# Substitutions in an antibody Fv modelled against an ArnR1-like protein

The target was an ArnR1-like winged helix-turn-helix domain-containing protein, with this sequence: MSRSNRGKYQSIEKILYLANQDKMLNVSVRESEGTDLNNRVNLLLDSNCLEFVKNNGEDKFYKTTKKGKVKLLKMQIKVRKEMGKPTDIHEFELEELLES

The starting antibody Fv had these heavy and light variable domains: VH: EVQLLESGGGLVRPGGSLRLSCAASEFNFSEAAMVWVRQAPGKGLEWVSAIRGSGGRTYYADSVKSRFTISRDNSKNTLYLQMNSLRAEDTAVYYCARLRFFNGILTLLWGRGTLVTVSS VL: QSVLTQPPSVSAAPGQKVAVSCSGSSSNFGKYSFSWYQQLPGTAPKLLIYDDDERASGIPDRFSGSKSGTSATLGITGLQTGDEADYYCGTVDFSTFRLVFGGGTRLTVL

Modelled complex:
Amino acid sequence: MSRSNRGKYQSIEKILYLANQDKMLNVSVRESEGTDLNNRVNLLLDSNCLEFVKNNGEDKFYKTTKKGKVKLLKMQIKVRKEMGKPTDIHEFELEELLES
Amino acid sequence: EVQLLESGGGLVRPGGSLRLSCAASEFNFSEAAMVWVRQAPGKGLEWVSAIRGSGGRTYYADSVKSRFTISRDNSKNTLYLQMNSLRAEDTAVYYCARLRFFNGILTLLWGRGTLVTVSS
Amino acid sequence: QSVLTQPPSVSAAPGQKVAVSCSGSSSNFGKYSFSWYQQLPGTAPKLLIYDDDERASGIPDRFSGSKSGTSATLGITGLQTGDEADYYCGTVDFSTFRLVFGGGTRLTVL
């Protein structure tokens, strides 16, 4: 995620990408209510694109749901088509998710 | 981290049968596509078979079609390869591997392999 | 028949560089994402490069990948004796869900 990835993509796409990693998305429990990150996480929880996994006392951990993975892949396909990059893996992964 | 451990290899006569197992840990097995790849002694890698995470779709190389059956038991995190009507040319190290589709990234993570020798 | 052709062997001295090619004949070559695997003697293959040019976790930047026309290339600089291995390119044809590997290239560091 190198292009325009600071503000906007740390919003929805970046959060979904990070939470879909094996280590999941971790958010400090010190993170105050009202931060942009906290608000976007709550939005994605409410839309069932993220789910809460655990709290270890220092961090809350979230992972991307099936719905969130679909949303992420559609965003990635759009960007890669604009760049002329292969989308075969993304399209197949999307097909796999929709058939399950 | 992610671990794949094959077992069930050994010596078998031509025409015989053998069942390979692959125990998986440290990842969500039911969501992962799994493959078998073999390597005859001194030779290159040859894809053998694949199975989607749900187990609903299976795929085979022409060289093994109708003789080999890939399957999985998601409740035991185990992948299987049933090999029937074995031939000398099936002699190889058999690797199981995780074919991961992750954030639009495809990776293949390999087990350590199990040796199958088909000889009279 | 395999559509991915690799030279059987390449060699160079320690500290030098090599390129390993992976050639196909398909007009759709550019639509596939290619990976590279290293197989050290007596071990299982290990992922080096995915998505044509992205290094796997823990792979030093002296390993690089590229793709142009009907050829994918693995580049290795600063050769070390520990780099002696077989190297395979690979891809997936999702229309048939077939994994395809090149024949492999043996790297010797002299």
């Amino acid at each position: 995620m190198s292009r325009s990835n600071r503000g906007k993509y740390q919003s929805i796409e970046k959060i979904l990408y990070l939470a879909n990693q094996d280590k999941m998305l971790n958010v400090s429990v010190r993170e105050s209510e009202g931060t942009d990150l906290n608000n976007r996480v709550n939005l994605l929880l409410d839309s069932n694109c993220l789910e809460f996994v655990k709290n270890n006392g220092e961090d809350k951990f979230y992972k991307t749901t099936k719905k969130g993975k679909v949303k992420l892949l559609k965003m990635q396909i759009k960007v890669r088509k604009e760049m002329g990059k292969p989308t075969d893996i993304h399209e197949f992964e999307l097909e796999e998710l929709l058939e399950s | 981290e992610v671990q794949l451990l094959e077992s069930g290899g050994g010596l078998v006569r031509p025409g015989g049968s053998l069942r390979l197992s692959c125990a998986a840990s440290e990842f969500n097995f039911s969501e992962a596509a799994m493959v078998w790849v073999r390597q005859a002694p001194g030779k290159g890698l040859e894809w053998v078979s694949a199975i989607r995470g749900s187990g609903g779709r299976t795929y085979y190389a022409d060289s093994v079609k109708s003789r080999f059956t890939i399957s999985r038991d998601n409740s035991k995190n185990t992948l299987y390869l049933q090999m029937n009507s074995l031939r000398a040319e099936d002699t190889a190290v058999y690797y199981c591997a995780r074919l991961r589709f992750f954030n639009g990234i495809l990776t293949l993570l390999w087990g350590r392999g199990t040796l199958v020798t088909v000889s009279s | 028949q395999s559509v991915l052709t690799q030279p059987p062997s390449v060699s160079a001295a320690p500290g030098q560089k090599v390129a390993v090619s992976c050639s196909g004949s398909s007009s759709n070559f550019g639509k596939y994402s290619f990976s590279w695997y290293q197989q050290l003697p007596g071990t299982a293959p290990k992922l080096l490069i995915y998505d044509d040019d992205e290094r796997a976790s823990g792979i030093p930047d002296r390993f690089s990948g590229s793709k142009s026309g009907t050829s994918a290339t693995l580049g290795i600089t600063g050769l070390q004796t520990g780099d002696e291995a077989d190297y395979y390119c690979g891809t997936v044809d999702f229309s048939t869900f077939r994994l395809v590997f090149g024949g492999g290239t043996r790297l010797t560091v002299l």

The site was mostly helical. Heavy CDR-H3 reached target Tyr17, Asn20, Gln21 and Asp22, and extended to Ile89, Phe92 and Glu93. Light CDR-L3 rested on target Asp88, Ile89 and Phe92, while heavy Arg52 and Arg57 met the acidic side chains of Glu96 and Glu99.

All structures and binding effects described here were calculated, not observed. Antibody residues are labelled heavy or light and numbered sequentially along each chain; unlabelled residues belong to the target. Each variant was built on, and compared with, the best design so far.

## Light tyrosine 32 to arginine

Light Tyr32, in CDR-L1, only grazed Pro86 and Asp88. With arginine in its place, predicted affinity increased, and the substitution was kept. Contact remained marginal, and heavy Arg57 lost its salt bridge to Glu99. A positive charge near Asp88 may have helped, although the contacts did not establish this.

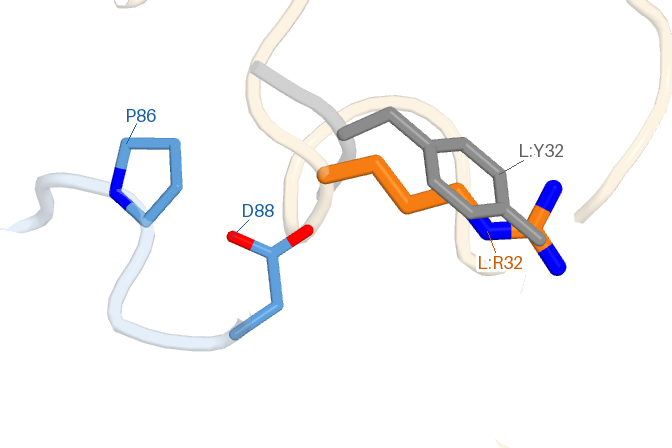
Light tyrosine 32 to arginine near Pro86 and Asp88, with the old side chain gray, the new one orange and target residues blue. In every panel, a dashed line is a polar contact in that particular model; a bond that most other predictions lack is treated as absent in the text.

## Light phenylalanine 94 to tyrosine

In CDR-L3, light Phe94 packed against Asp88, Ile89 and Phe92. The tyrosine variant came out behind in the prediction. Its ring retained the same partners, so the added hydroxyl may have been poorly accommodated on this largely nonpolar patch.

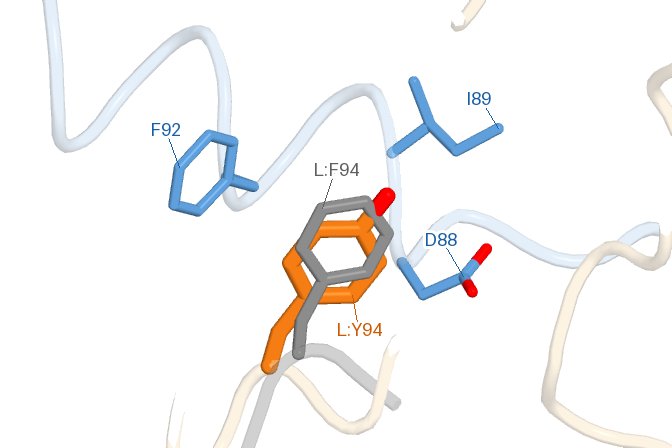
Light phenylalanine 94 to tyrosine beside Asp88, Ile89 and Phe92.

## Heavy phenylalanine 101 to isoleucine

Heavy Phe101 of CDR-H3 lay against Phe92 and Glu93. Isoleucine was computed to be favorable and was carried forward. It covered the same residues, suggesting that an aliphatic side chain could serve here, but the contacts left the gain unexplained.

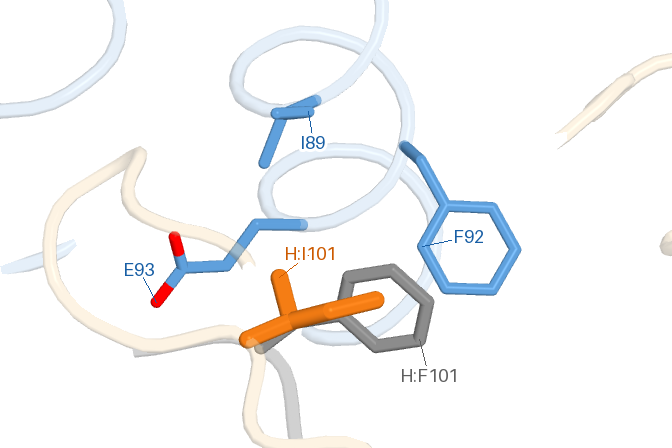
Heavy phenylalanine 101 to isoleucine with Ile89, Phe92 and Glu93.

## Heavy asparagine 103 to serine and glycine 104 to arginine

Heavy Asn103 packed on Tyr17 and Asn20 and hydrogen-bonded to the latter, while its backbone and that of heavy Gly104 bonded to Glu93. Replacing both produced a large decrease in predicted affinity. Serine retained only the Tyr17 contact, arginine merely brushed Arg80 and His90, and light Ser33 lost its bonds to Asp88. The loss of hydrogen bonds probably mattered, though neither substitution could be blamed alone.

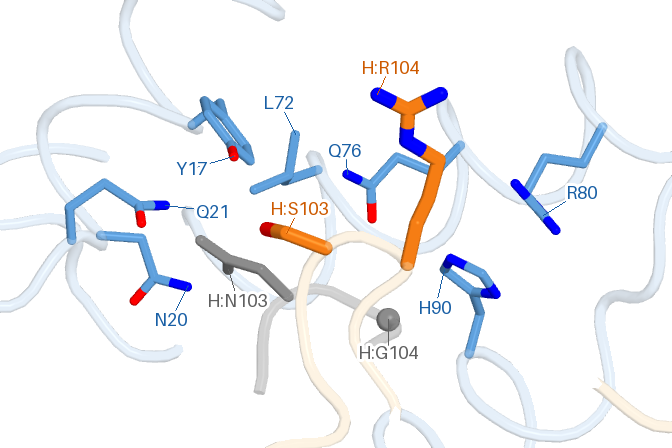
Heavy asparagine 103 to serine and glycine 104 to arginine near Tyr17, Asn20, Arg80 and His90.

## Heavy arginine 52 to lysine

From CDR-H2, heavy Arg52 touched Phe92 and formed salt bridges with Glu96 and Glu99. Lysine left predicted affinity essentially unchanged, and arginine stayed. The shorter side chain kept Phe92 and Glu96, implying that the bridge to Glu99 contributed little.

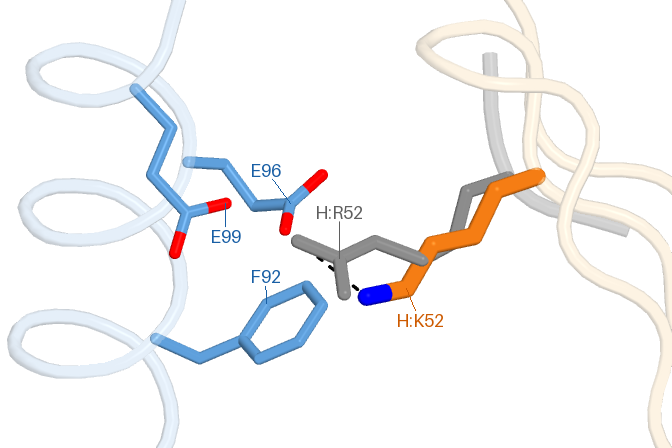
Heavy arginine 52 to lysine facing Phe92, Glu96 and Glu99.

## Heavy glycine 104 to tyrosine

Heavy Gly104, which met Glu93 through its backbone, was next changed on its own. This variant was expected to be a weaker binder. Tyrosine gained packing against Tyr17, Gln76 and His90, but the backbone bonds from heavy positions 103 and 104 to Glu93 disappeared, as did those from light Ser33 to Asp88. As with arginine, a bulky side chain seemed to prevent the close approach that glycine allowed.

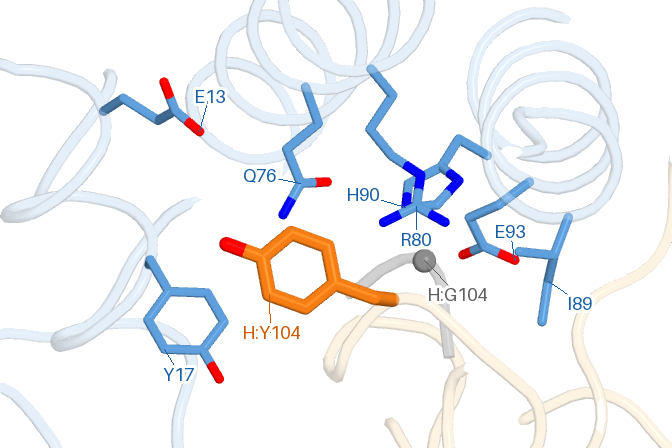
Heavy glycine 104 to tyrosine among Tyr17, Gln76, His90 and Glu93.

## Light valine 92 to arginine

Light Val92 of CDR-L3 made only faint contact with Asp88. Arginine was computed to be unfavorable. It bonded to the Asp88 backbone and packed on Ile89 and Phe92, but light Ser33 and light Phe94 lost Ile89, and heavy Arg52 lost Phe92. The long side chain apparently made its contacts at its neighbors' expense.

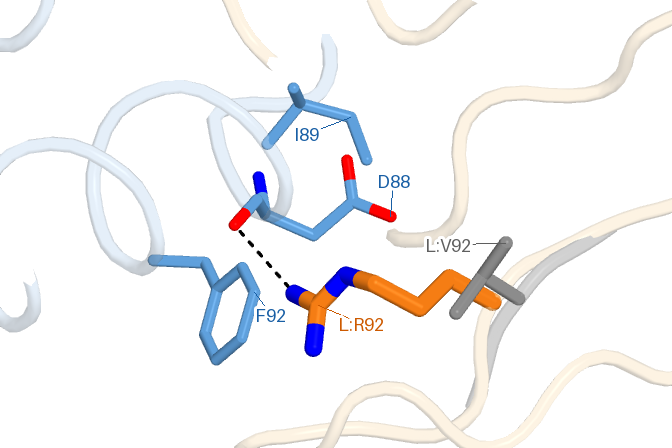
Light valine 92 to arginine beside Asp88, Ile89 and Phe92.

## Light phenylalanine 94 to serine

The ring of light Phe94, spanning Asp88, Ile89 and Phe92, was exchanged for a small polar group. The variant came out far behind in the prediction. Serine reached only Phe92, and light Ser33 also lost Ile89. Together with the tyrosine result, this suggested that the position needed both bulk and nonpolar character.

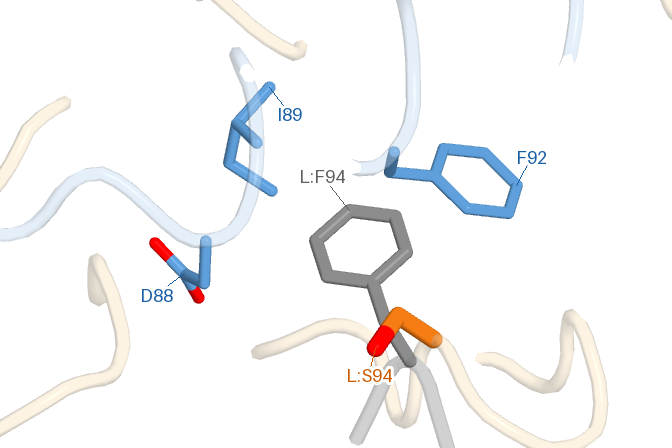
Light phenylalanine 94 to serine with Asp88, Ile89 and Phe92.

## Light aspartate 52 to valine

Light Asp52 sat in CDR-L2, just within reach of Pro86. Valine scored about level with it in the prediction and was not adopted. It remained equally peripheral, which may explain why removing the charge mattered little, even though light Ser33 lost one bond to Asp88.

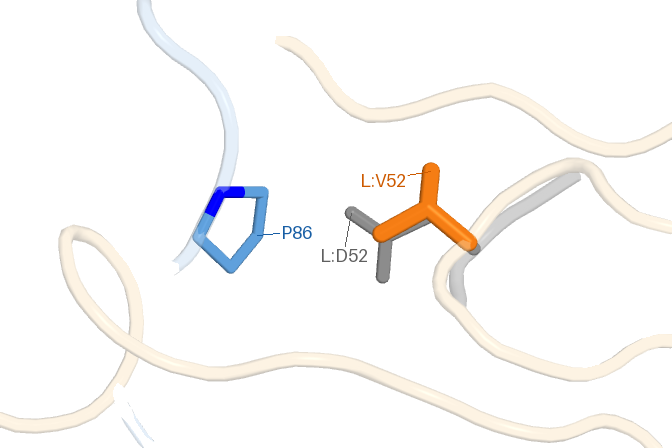
Light aspartate 52 to valine near Pro86.

## Light valine 92 to isoleucine

Light Val92, at the fringe of Asp88, was lengthened by one carbon. The substitution was computed to be neutral, so valine remained. Isoleucine also only skimmed Asp88 and, unlike arginine, seemed compact enough to leave its neighbors undisturbed.

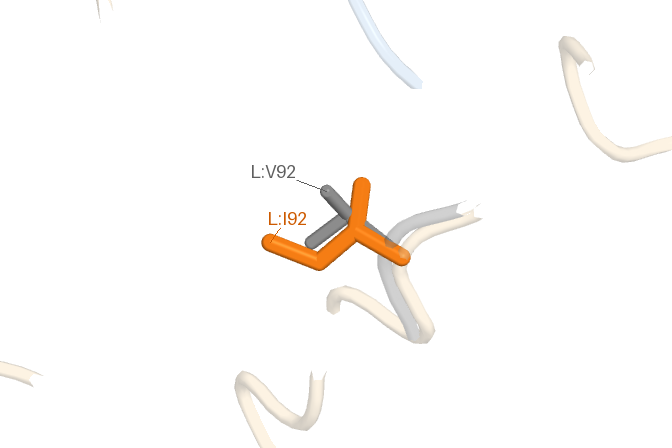
Light valine 92 to isoleucine, with no target residue near enough to be drawn.

## Heavy isoleucine 105 to tryptophan

In CDR-H3, heavy Ile105 lightly touched Tyr17 and Ile89. Predicted affinity decreased with tryptophan. The indole formed a hydrogen bond to Tyr17 but no longer touched Ile89; its bulk may have suited the loop poorly, although the contacts offered no clear cause.

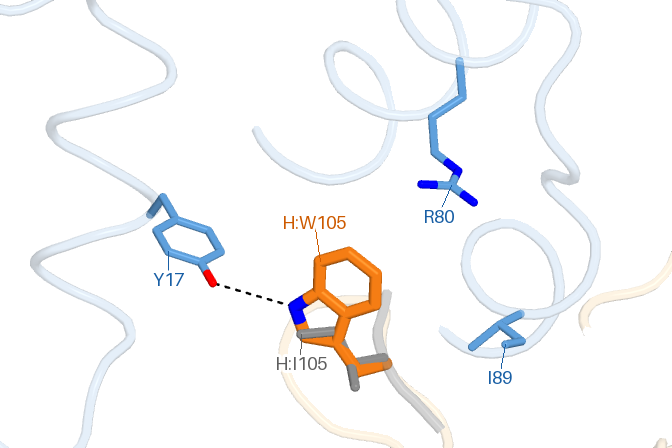
Heavy isoleucine 105 to tryptophan near Tyr17, Arg80 and Ile89.

## Heavy asparagine 103 to phenylalanine and light serine 33 to tryptophan

Both original residues made hydrogen bonds: heavy Asn103 with Asn20 and Glu93, and light Ser33, which also packed on Ile89, with Asp88. The doubly aromatic variant was expected to be a much weaker binder. Phenylalanine spread across Tyr17, Asn20, Lys69, Leu72 and Leu73, and tryptophan kept Ile89, but the bonds to Asn20 and Asp88 were gone. Broader packing apparently could not replace these polar contacts, though the cost of each substitution was unresolved.

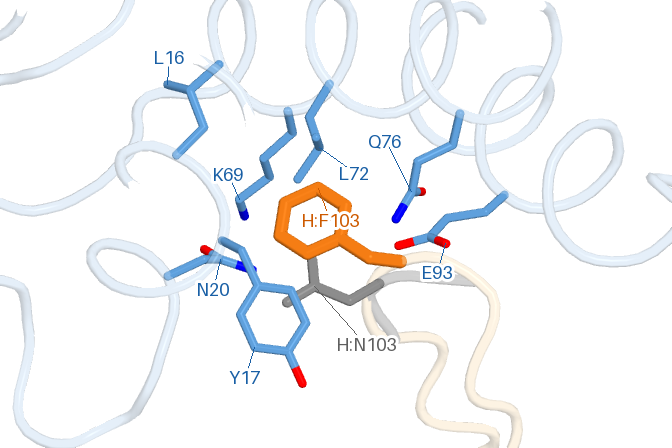
Heavy asparagine 103 to phenylalanine among Tyr17, Asn20, Lys69 and Leu72.

## Heavy phenylalanine 102 to histidine

Heavy Phe102 of CDR-H3 rested against Asn20. Histidine came out ahead in the prediction and joined the best design so far. It preserved the packing and added a hydrogen bond to the Asn20 backbone, while heavy Asn103 gained one to the Tyr17 backbone. A polar ring plausibly suited this polar surface better than a phenyl ring.

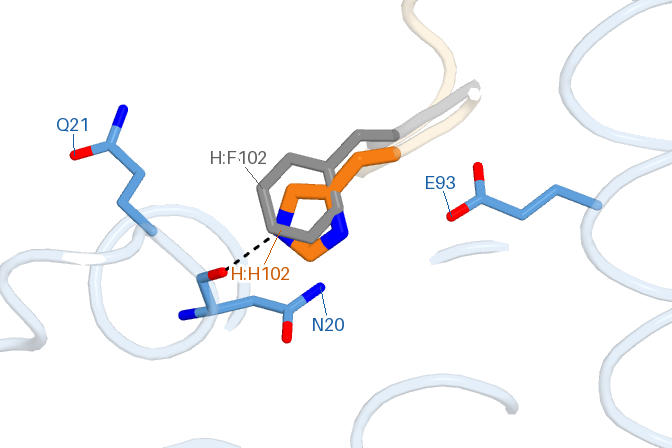
Heavy phenylalanine 102 to histidine beside Asn20, Gln21 and Glu93.

## Heavy alanine 33 to asparagine

Heavy Ala33, in CDR-H1, had no consistent contact with the target. Asparagine made no appreciable difference to predicted affinity and was set aside. It found no lasting partner either, which probably accounted for the result.

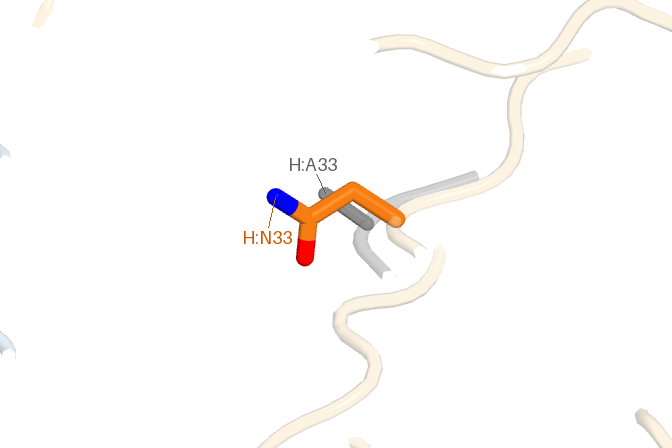
Heavy alanine 33 to asparagine, with no target residue within drawing range.

## Heavy isoleucine 101 to phenylalanine and leucine 108 to valine

Heavy Ile101 packed on Phe92 and Glu93, whereas heavy Leu108, later in CDR-H3, made no stable target contact. The pair scored above the best design so far in the prediction, and both were kept. The restored phenylalanine also reached Ile89, and heavy Gly104 gained a backbone bond to His90, although heavy Arg100 lost its salt bridge to Asp22. Valine stayed clear of the target. Since isoleucine had earlier been preferred, the choice at heavy 101 may have depended on the surrounding loop, and neither substitution could be credited separately.

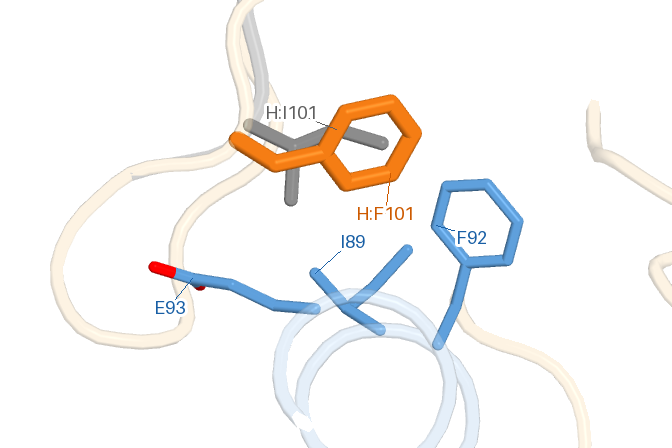
Heavy isoleucine 101 to phenylalanine against Ile89, Phe92 and Glu93.

## Heavy histidine 102 to leucine and light phenylalanine 34 to leucine

Heavy His102 packed on Asn20 and bonded to its backbone; light Phe34 of CDR-L1 had no persistent target partner. With both changed, predicted affinity was about the same, and neither was retained. Heavy Leu102 only grazed Asn20 and Glu93, light Leu34 remained out of contact, and heavy Arg100 regained Asp22. That salt bridge may have offset the lost hydrogen bond, so the histidine's bond did not appear essential.

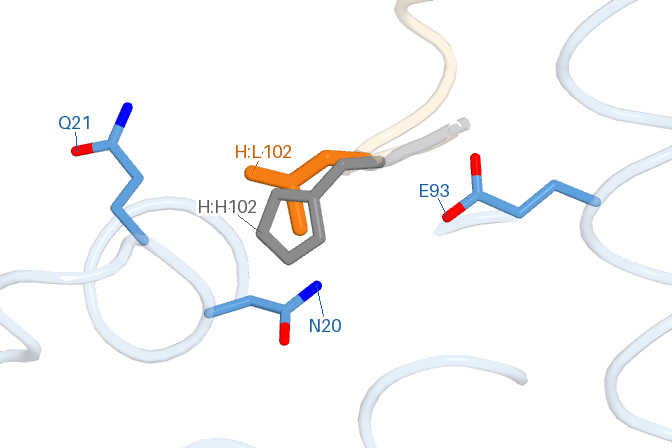
Heavy histidine 102 to leucine near Asn20, Gln21 and Glu93.

## The resulting design and the target's preferences

The best design overall had these sequences: VH: EVQLLESGGGLVRPGGSLRLSCAASEFNFSEAAMVWVRQAPGKGLEWVSAIRGSGGRTYYADSVKSRFTISRDNSKNTLYLQMNSLRAEDTAVYYCARLRFHNGILTVLWGRGTLVTVSS VL: QSVLTQPPSVSAAPGQKVAVSCSGSSSNFGKRSFSWYQQLPGTAPKLLIYDDDERASGIPDRFSGSKSGTSATLGITGLQTGDEADYYCGTVDFSTFRLVFGGGTRLTVL

It differed from the start by light tyrosine 32 to arginine, heavy phenylalanine 102 to histidine and heavy leucine 108 to valine. It was expected to be a much stronger binder, and its interface was modelled with confidence.

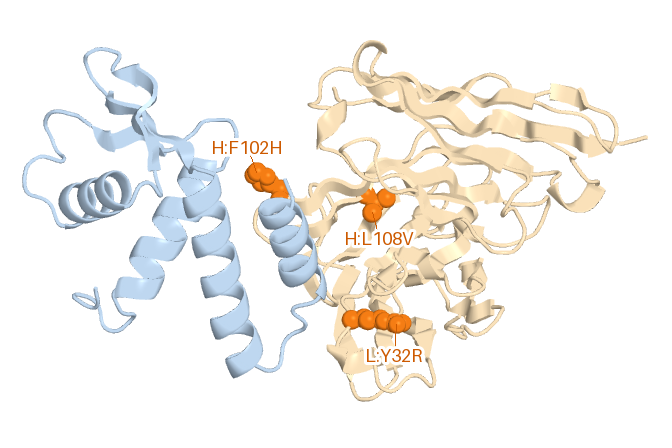
The whole final complex, with the target pale blue, the antibody pale orange and side chains that differ from the start as orange spheres.

The predictions favored nonpolar cover over Ile89 and Phe92, supplied by phenylalanine at light 94 and light 97, leucine at heavy 106, and phenylalanine or isoleucine at heavy 101. Around this patch they favored hydrogen bonding: heavy Asn103 to Tyr17 and Asn20, the backbone of heavy Gly104 to His90 and Glu93, and light Ser33 to Asp88. Histidine was preferred to phenylalanine at heavy 102, and arginine to tyrosine at light 32. Charges were complementary at the rim, where arginine or lysine at heavy 52 met Glu96, heavy Arg57 met Glu99 and light Asp51 met Arg80.

The predictions argued against hydroxyl-bearing replacements at light 94, bulky side chains at heavy 104, tryptophan at heavy 105 and arginine at light 92. Above all, they disfavored new contacts gained by sacrificing established hydrogen bonds or the packing on Ile89.